# Mutating an antibody Fv against glucosamine 6-phosphate N-acetyltransferase

The starting design was an antibody Fv, a pair of heavy-chain and light-chain variable domains, with no reliably modelled position on its target, glucosamine 6-phosphate N-acetyltransferase from Anaeramoeba flamelloides. All structures and binding outcomes here were computed, not measured.

Target sequence: MEIELKWIDTEEPLFEQVKTHRWINLLQPLGMPFDYIEGPNDRHPNSFHLVALRDDKVVGSCSLISVEGSDRAKFYQMSVKKEFRGKGIGKKILLEVISTLKEKKKIKTKNKLFEKKINVLFCNGIQFAIRFYERLNFKKVGEMFVQGGYEHYKMEYDLNL

Starting design: VH: QVHLQQSGAELMKPGASVKISCKATGYTFTDYMMEWVKQRPGHGLEWLGEIFPGYDNIHYNEKFKGKATFTTDTSSNTAYMQLSSLTSEDSAVYYCSRMAGGSRRDYWGQGTSVTVSS VL: DIVMTQATPSIPVTPGESVSISCRSNKSLLYNDEYNFLYWFLQRPGQSPRLLIFRASKRASGVPDRFSGSGSGTAFTLRISRVEAADVGIYFCLQGFEYPRTFGAGTKLELK

The two are predicted to dock like this:
């Protein structure tokens, strides 16, 4: 299976496919209204979107935002196209995020550049994904919380290990 | 450049069915949700539901489930709404719209008037 | 279903005036302490609706800055400074917080 990984920003046409991908494969199955496909974080100057492509079609995505005034970055809206699950694409995406940040690579898109030192990568992990993150050496931090009717834990990765 | 062109006005008898078209141009049809809205004088706007073209992703407003049926033809970039078992309460202007969530810009068809005569 | 209330059905205005239009919901539209799923539309006579404000306070593309939205949770306001003749029409709020999406009944802005 040949998968291309590409960093984009919201001004690139491919971002419309990312929003479609989020709806079909993440938000609609969780019962969220279509209005949830794009949030304020998506257009933040510190946000970037990693897209997994096969034959120029989005098969997976993950979004990254660096926390203002901090050495921390959050990833969110991690999803893989239903028919491509169980083939390691989610792992490939997240390992690329980790590698990029750990090796302090510049993230360059058509319209934006990111080169900030990040020491901690985190997400708000929904309960049924916790084991996936743990296998990639993320750790639970703090107490369970409920968001959108689902149990979550904050999951952190120390990029200095 | 984005344009939604709806079919013309319909004068219908009670009990009949009608199918309204909405042809989309100027964008990638399968990347955006299509929404349907009903407007009767004195009753404001009512959201009928939505369909994501090229996917089996349809959400009906429960009040109109069984009354309205949404389909698309991705080869012609056209969305359709069928109204069944027409009554005078179905007399309205019906809009197709690309107005879904998080968008900085919306687009609406010009509206299709359906009149159900007694 | 979430009920959207626009208590004032009509507001007469003179060009150059400023006006505020209110919208209330019977349930908070604030998600995750970040997002209010509240939208404002204008329908001019004989025309289709047009988006003015999304996410309670963000202007849609091509909307003049004399239109502004404010509010959070259950109470929202659309303000129009220096009203022009082209602003005549019916203003609707819409919630996108949960299905089905629901509109307010509308507030008509009329020239005196």
């Amino acid at each position: 299976m040949e998968i291309e990984l590409k960093w984009i920003d919201t001004e690139e046409p491919l971002f419309e496919q990312v929003k479609t991908h989020r709806w079909i494969n993440l938000l609609q199955p969780l019962g969220m209204p279509f209005d949830y496909i794009e949030g304020p974080n998506d257009r933040h100057p510190n946000s970037f979107h990693l897209v997994a492509l096969r034959d120029d079609k989005v098969v997976g995505s993950c979004s990254l935002i660096s926390v203002e005034g901090s050495d921390r970055a959050k990833f969110y809206q991690m999803s893989v196209k239903k028919e491509f699950r169980g083939k390691g694409i989610g792992k490939k995406i997240l390992l690329e995020v980790i590698s990029t940040l750990k090796e302090k690579k510049k993230i360059k898109t058509k319209n934006k550049l990111f080169e900030k030192k990040i020491n901690v990568l985190f997400c708000n992990g929904i309960q049924f994904a916790i084991r996936f993150y743990e296998r990639l050496n993320f750790k639970k931090v703090g107490e369970m919380f409920v968001q959108g009717g689902y149990e979550h834990y904050k999951m952190e990765y120390d990029l200095n290990l | 450049q984005v344009h939604l062109q709806q079919s013309g006005a319909e004068l219908m008898k009670p009990g009949a069915s009608v199918k309204i078209s909405c042809k989309a141009t100027g964008y990638t049809f399968t990347d955006y949700m299509m929404e349907w809205v009903k407007q009767r004088p004195g009753h404001g706007l009512e959201w009928l539901g939505e369909i994501f073209p090229g996917y089996d992703n349809i959400h009906y407003n429960e009040k109109f489930k069984g009354k309205a049926t949404f389909t698309t033809d991705t080869s012609s970039n056209t969305a359709y709404m069928q109204l069944s078992s027409l009554t005078s309460e179905d007399s309205a202007v019906y809009y197709c719209s690309r107005m879904a969530g998080g968008s900085r810009r919306d687009y609406w068809g010009q509206g299709t008037s359906v009149t159900v005569s007694s | 279903d979430i009920v959207m209330t626009q208590a004032t059905p009509s507001i007469p205005v003179t060009p150059g005036e400023s006006v505020s239009i209110s919208c209330r919901s019977n349930k908070s539209l604030l998600y995750n302490d970040e997002y209010n799923f509240l939208y404002w539309f204008l329908q001019r006579p004989g025309q289709s609706p047009r988006l003015l404000i999304f996410r309670a306070s963000k202007r849609a593309s091509g909307v003049p800055d004399r239109f502004s939205g404010s509010g959070s949770g259950t109470a929202f306001t659309l303000r129009i400074s220096r009203v022009e003749a082209a602003d005549v029409g019916i203003y609707f709020c819409l919630q996108g917080f949960e299905y089905p999406r629901t509109f307010g009944a509308g507030t008509k802005l009329e020239l005196k």

Residues are numbered sequentially along each chain, not by an antibody numbering scheme. Each design was made from, and compared with, the best one up to that point, called the parent.

## Light-chain R101D

Light-chain R101D was a downgrade to predicted binding and was dropped. It swapped a positive side chain in CDR-L3 for a shorter, negative one. Neither the parent nor the mutant settled convincingly on the target, so there were no contacts to explain the difference.

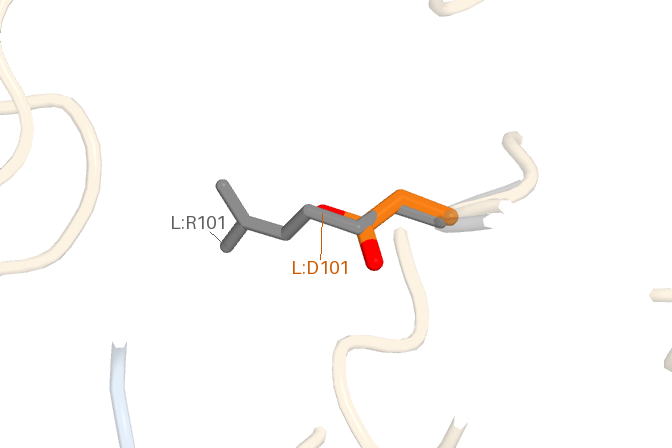
Light-chain R101D, with the old binder laid onto the new pose and no target residue near enough to draw; close-ups show the old side chain in gray, the new one in orange and target residues in blue. Throughout, dashed lines are the polar contacts of just the one model drawn; the text counts only contacts that most of the models share.

## Heavy-chain A100G

Relative to the parent, heavy-chain A100G made the predicted interaction stronger, and it was kept. The Fv now took up a credible position, with Gly100 in CDR-H3 just grazing target Phe34. So light a touch hardly explained the gain. Removing the methyl group may have made room for the target, or let the loop adopt a backbone shape that alanine disfavors.

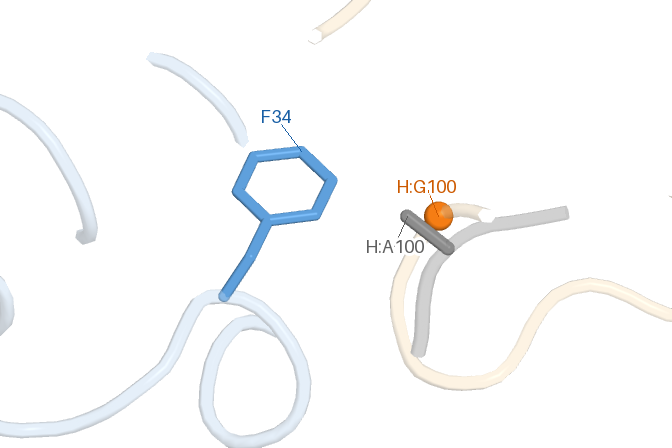
Heavy-chain A100G with target Phe34.

## Heavy-chain M33F and light-chain F37L

Heavy-chain M33F and light-chain F37L together were predicted to be highly detrimental to binding, and both were discarded. In the parent, Met33 in CDR-H1 lay against target Trp23 and Phe34, while Phe37 in CDR-L1 lay against target Asp35 and Tyr36. The mutant no longer had a dependable placement.

Both replacements were hydrophobic, which suggested that shape mattered here. A rigid ring may not have fitted where flexible methionine did, and leucine lacked the flat face of phenylalanine. Either mutation, or both, could have been responsible.

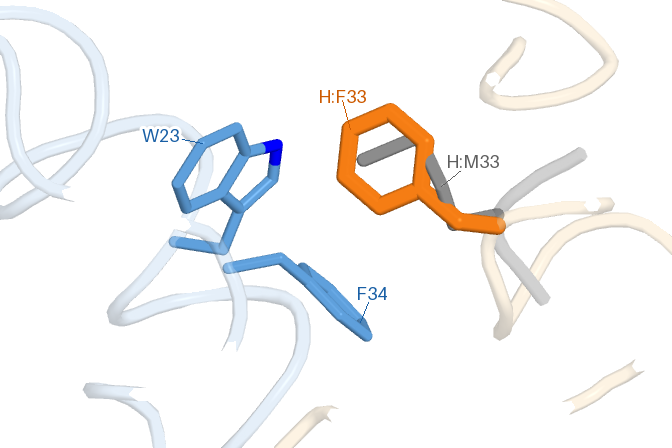
Heavy-chain M33F with target Trp23 and Phe34.

## Heavy-chain D31F and light-chain Y35I

Predicted binding improved with heavy-chain D31F and light-chain Y35I, and both were carried forward. In CDR-H1, Asp31 had only brushed target Thr20, whereas the larger Phe31 rested against target Gln17. In CDR-L1, Tyr35 had covered target Gly39 and Pro40, and Ile35 retained only Pro40. Elsewhere, light-chain Tyr99 gained a hydrogen bond to the backbone of target Phe34.

The added contacts may have outweighed the reduced cover of that target loop, but neither mutation was tested alone.

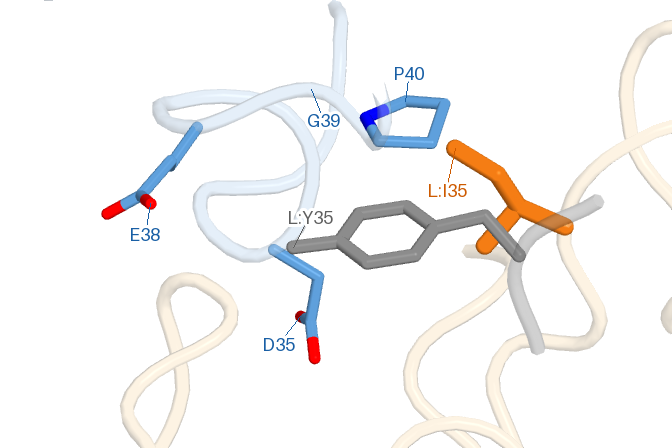
Light-chain Y35I with target Asp35, Glu38, Gly39 and Pro40.

## Heavy-chain S103P

Heavy-chain S103P amounted to a step down in predicted binding and was not kept. Neither serine nor proline at this CDR-H3 position touched the target consistently, but heavy-chain Asn57 lost its packing against target Gln28. Proline restricts the backbone and removes an amide hydrogen, so it may have reshaped the loop and shifted the Fv.

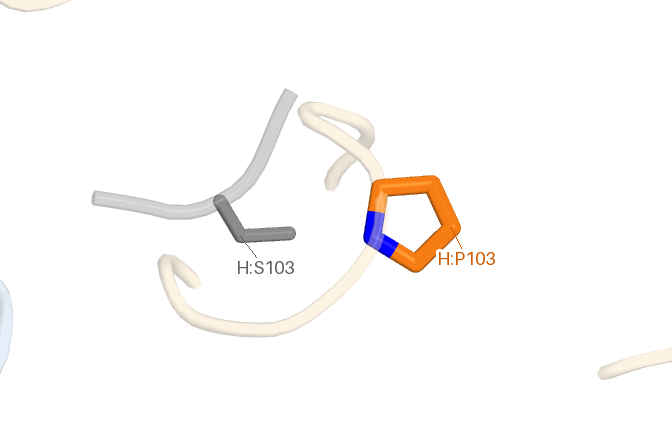
Heavy-chain S103P, with the old binder laid onto the new pose and no target residue near enough to draw.

## Light-chain N32Q

Light-chain N32Q left the modelled interaction about as strong as the parent's, and Asn32 stayed. Both amides hydrogen-bonded from CDR-L1 to target Gln147, on a strand, and the longer glutamine also leaned against it. Meanwhile, heavy-chain Asn57 lost its packing with target Gln28. The gain and loss may have cancelled, or neither mattered much.

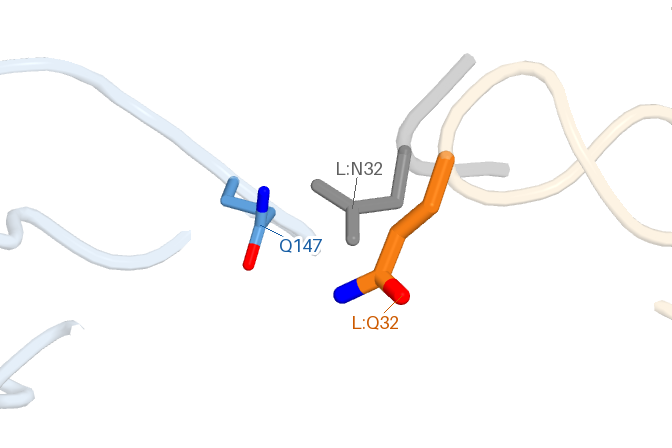
Light-chain N32Q with target Gln147.

## Heavy-chain N57I with light-chain I35F and G96S

The combination of heavy-chain N57I with light-chain I35F and G96S was predicted to benefit binding, and it became the parent. In CDR-H2, Asn57 had hydrogen-bonded to and lain against target Gln28. Ile57 gave up the bond but reached both Gln28 and Trp23, offering a nonpolar surface to the tryptophan ring. Nearby, heavy-chain His59 also came against Trp23.

In the light chain, Phe35 restored contact with target Gly39 alongside Pro40, a natural fit for a flat ring. Gly96 in CDR-L3 had only skimmed target Pro33, Asp35 and Tyr36, whereas Ser96 sat against Asp35 and hydrogen-bonded to it, as a small hydroxyl side chain readily does with a carboxylate. This design could not apportion the credit among the mutations.

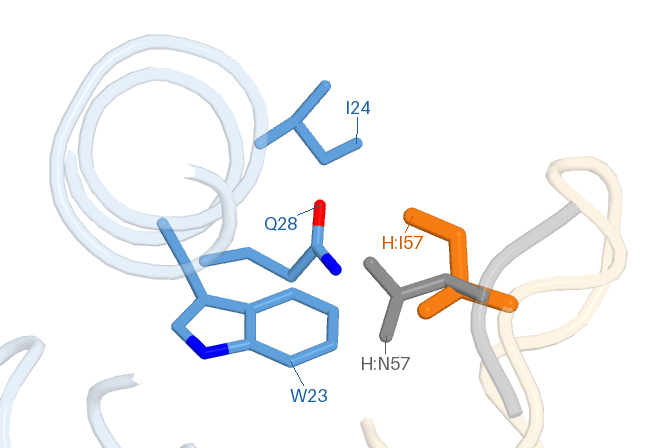
Heavy-chain N57I with target Trp23, Ile24 and Gln28.

## Light-chain Y99F

Computed binding deteriorated with light-chain Y99F, so the tyrosine was retained. Tyr99 in CDR-L3 had rested on target Pro33 and hydrogen-bonded to the backbone of Phe34. Phe99, lacking only the hydroxyl, kept no persistent contact. Heavy-chain Ile57 also lost target Trp23, and light-chain Phe97 lost its backbone hydrogen bond to target Tyr36. The hydroxyl probably helped seat the ring in this parent, with effects across the interface.

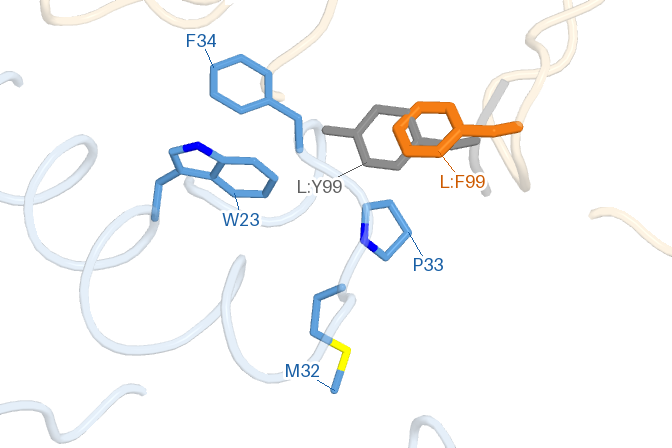
Light-chain Y99F with target Trp23, Met32, Pro33 and Phe34.

## Light-chain R101M

Light-chain R101M counted as an upgrade to predicted binding and was kept. Arg101 had formed a salt bridge with target Asp35, while Met101 made no lasting contact. The hydrogen bond from light-chain Tyr99 to the target Phe34 backbone disappeared too.

These losses did not explain the improvement. Possibly a neutral side chain was easier to accommodate here than either charged one, arginine or the earlier aspartate, although aspartate was tried only on the unsettled starting design.

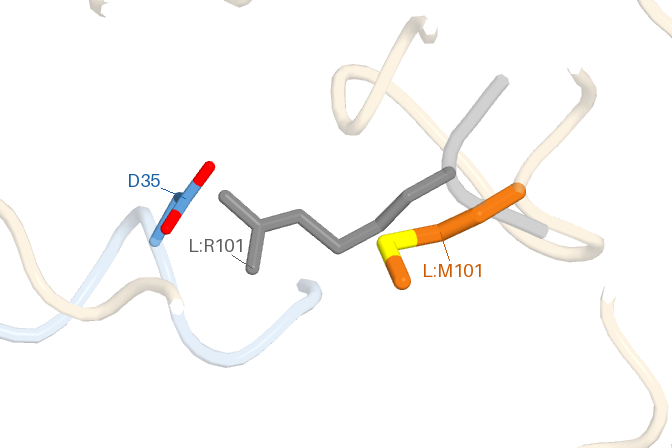
Light-chain R101M with target Asp35.

## Light-chain F97G

Against the parent, light-chain F97G made the predicted interaction neither clearly stronger nor weaker, and it was not adopted. This CDR-L3 position hydrogen-bonded to target Tyr36 through its backbone, which glycine did as well as phenylalanine. Light-chain Arg55 gained contact with target Gly39 and Pro40, and light-chain Met101 with Pro33, while heavy-chain Ile57 lost Trp23. The ring at position 97 appeared dispensable.

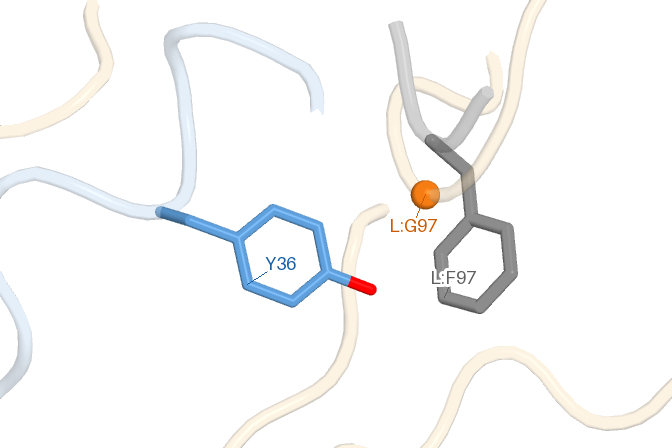
Light-chain F97G with target Tyr36.

## Light-chain F35I, Y99F and M101R

Applied together, light-chain F35I, Y99F and M101R were predicted to harm binding severely, and all were rejected. Ile35 again touched target Pro40 without Gly39, Phe99 kept the tyrosine's contact with Pro33, and Arg101 recovered the salt bridge to Asp35. Heavy-chain Phe31 came against target Glu16, heavy-chain Tyr32 hydrogen-bonded to it, and light-chain Asn32 packed against target Gln147.

The added contacts did not rescue the design, and the lost Gly39 contact seemed too little to explain so large a drop. The result agreed with the earlier single mutations at positions 99 and 101 but did not isolate position 35.

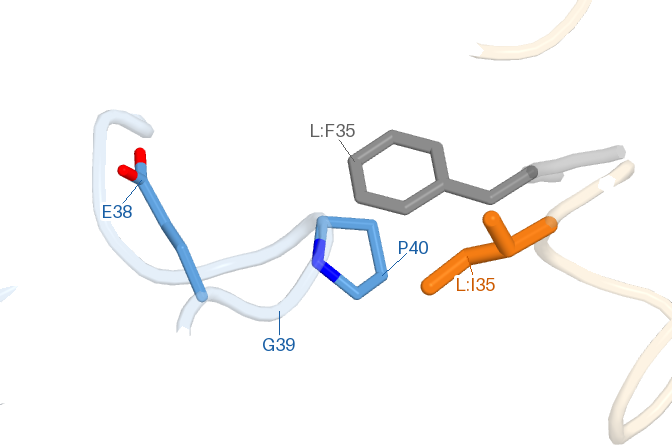
Light-chain F35I with target Glu38, Gly39 and Pro40.

## Heavy-chain R105Y and light-chain Y99F

Modelled binding declined with heavy-chain R105Y and light-chain Y99F, and the parent stood. Position 105 in CDR-H3 had no regular contact with the target as arginine or tyrosine, and either ring at light-chain position 99 lay on target Pro33. The contacts therefore offered no explanation. Every design carrying Y99F had fared worse than its parent, but R105Y may have contributed here.

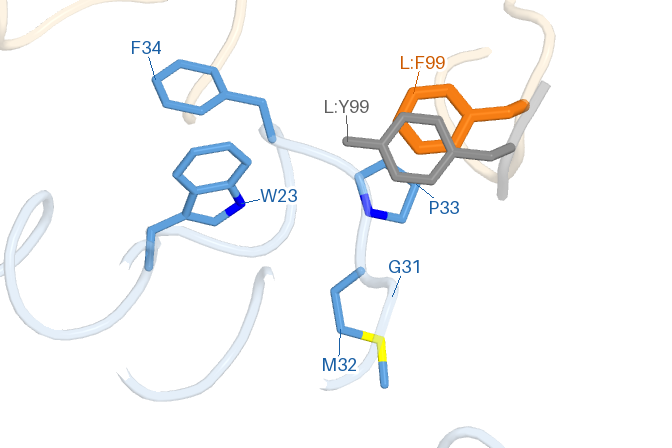
Light-chain Y99F with target Trp23, Gly31, Met32, Pro33 and Phe34.

## Heavy-chain I57N

Heavy-chain I57N, a return to the starting residue, was a downgrade to predicted binding, so Ile57 remained. Asn57 regained its hydrogen bond to target Gln28 and still lay against it, but lost Trp23. This reversal isolated one member of the earlier triple mutation. It suggested that nonpolar contact with the tryptophan was worth more than a hydrogen bond between amides, for which water competes.

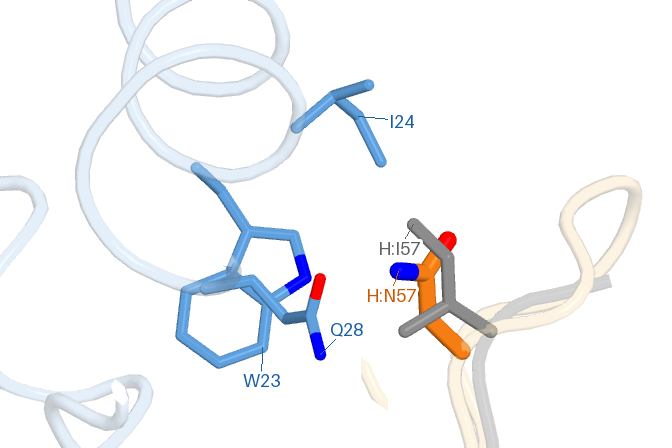
Heavy-chain I57N with target Trp23, Ile24 and Gln28.

## Heavy-chain G101F

Heavy-chain G101F weakened the predicted interaction relative to the parent and was dropped. Gly101 in CDR-H3 had hydrogen-bonded through its backbone to target Asp35. Phe101 lost that bond and lay against target Glu16, Lys19 and Ile37 instead. Heavy-chain Met99 gained contact with target Phe34 and Asp35, and heavy-chain Ser103 bonded to the Asp35 backbone, but light-chain Tyr39 lost its packing against Asp35. The bulky ring probably disturbed the arrangement around that aspartate, at a cost the new contacts did not repay.

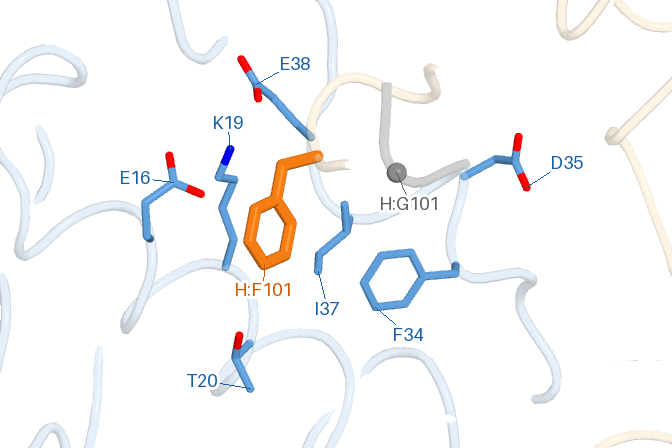
Heavy-chain G101F with target Glu16, Lys19, Thr20, Phe34, Asp35, Ile37 and Glu38.

## The resulting design and what the target wants

The best design overall was the one produced by light-chain R101M. It carried heavy-chain D31F, N57I and A100G and light-chain Y35F, G96S and R101M. Its predicted binding was far better than the start's, although its interface was modelled with only moderate confidence.

Final design: VH: QVHLQQSGAELMKPGASVKISCKATGYTFTFYMMEWVKQRPGHGLEWLGEIFPGYDIIHYNEKFKGKATFTTDTSSNTAYMQLSSLTSEDSAVYYCSRMGGGSRRDYWGQGTSVTVSS VL: DIVMTQATPSIPVTPGESVSISCRSNKSLLYNDEFNFLYWFLQRPGQSPRLLIFRASKRASGVPDRFSGSGSGTAFTLRISRVEAADVGIYFCLQSFEYPMTFGAGTKLELK

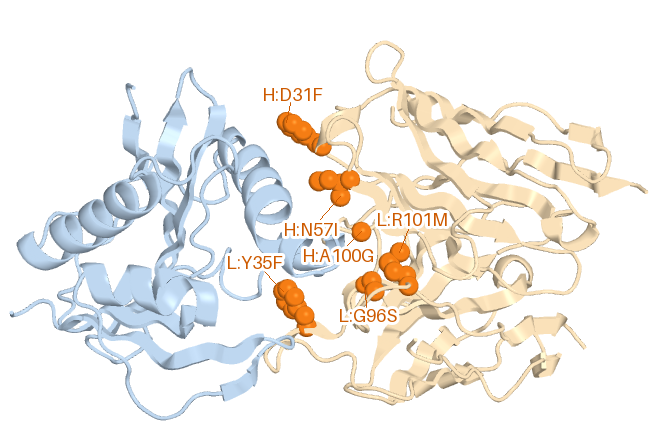
The whole final complex, with the target in pale blue, the binder in pale orange and side chains that differ from the start as orange spheres.

The predictions favored nonpolar and aromatic cover over the target's helical residues. Heavy-chain Met33 met Trp23 and Phe34, Phe52 spanned those residues plus Thr20 and Ile24, Tyr55 met Ile24, and Ile57 bridged Trp23 and Gln28. Of these, only position 57 was tested alone, and isoleucine was preferred to asparagine.

Around target Asp35, the predictions favored neutral hydrogen-bond partners: the heavy-chain Gly101 backbone and light-chain Tyr39 and Ser96. Light-chain Phe37 lay against Asp35 and Tyr36, and Tyr36 also met light-chain Tyr31 and the Phe97 backbone. The flanking target loops took rings, with light-chain Tyr99 on Pro33 and light-chain Phe35 over Gly39 and Pro40, where light-chain Glu34 also touched Pro40.

The predictions also favored glycine at heavy-chain positions 100 and 101, and methionine over arginine at light-chain position 101 despite the lost salt bridge. They argued against proline at heavy-chain position 103, removing the light-chain Tyr99 hydroxyl, and combining heavy-chain M33F with light-chain F37L.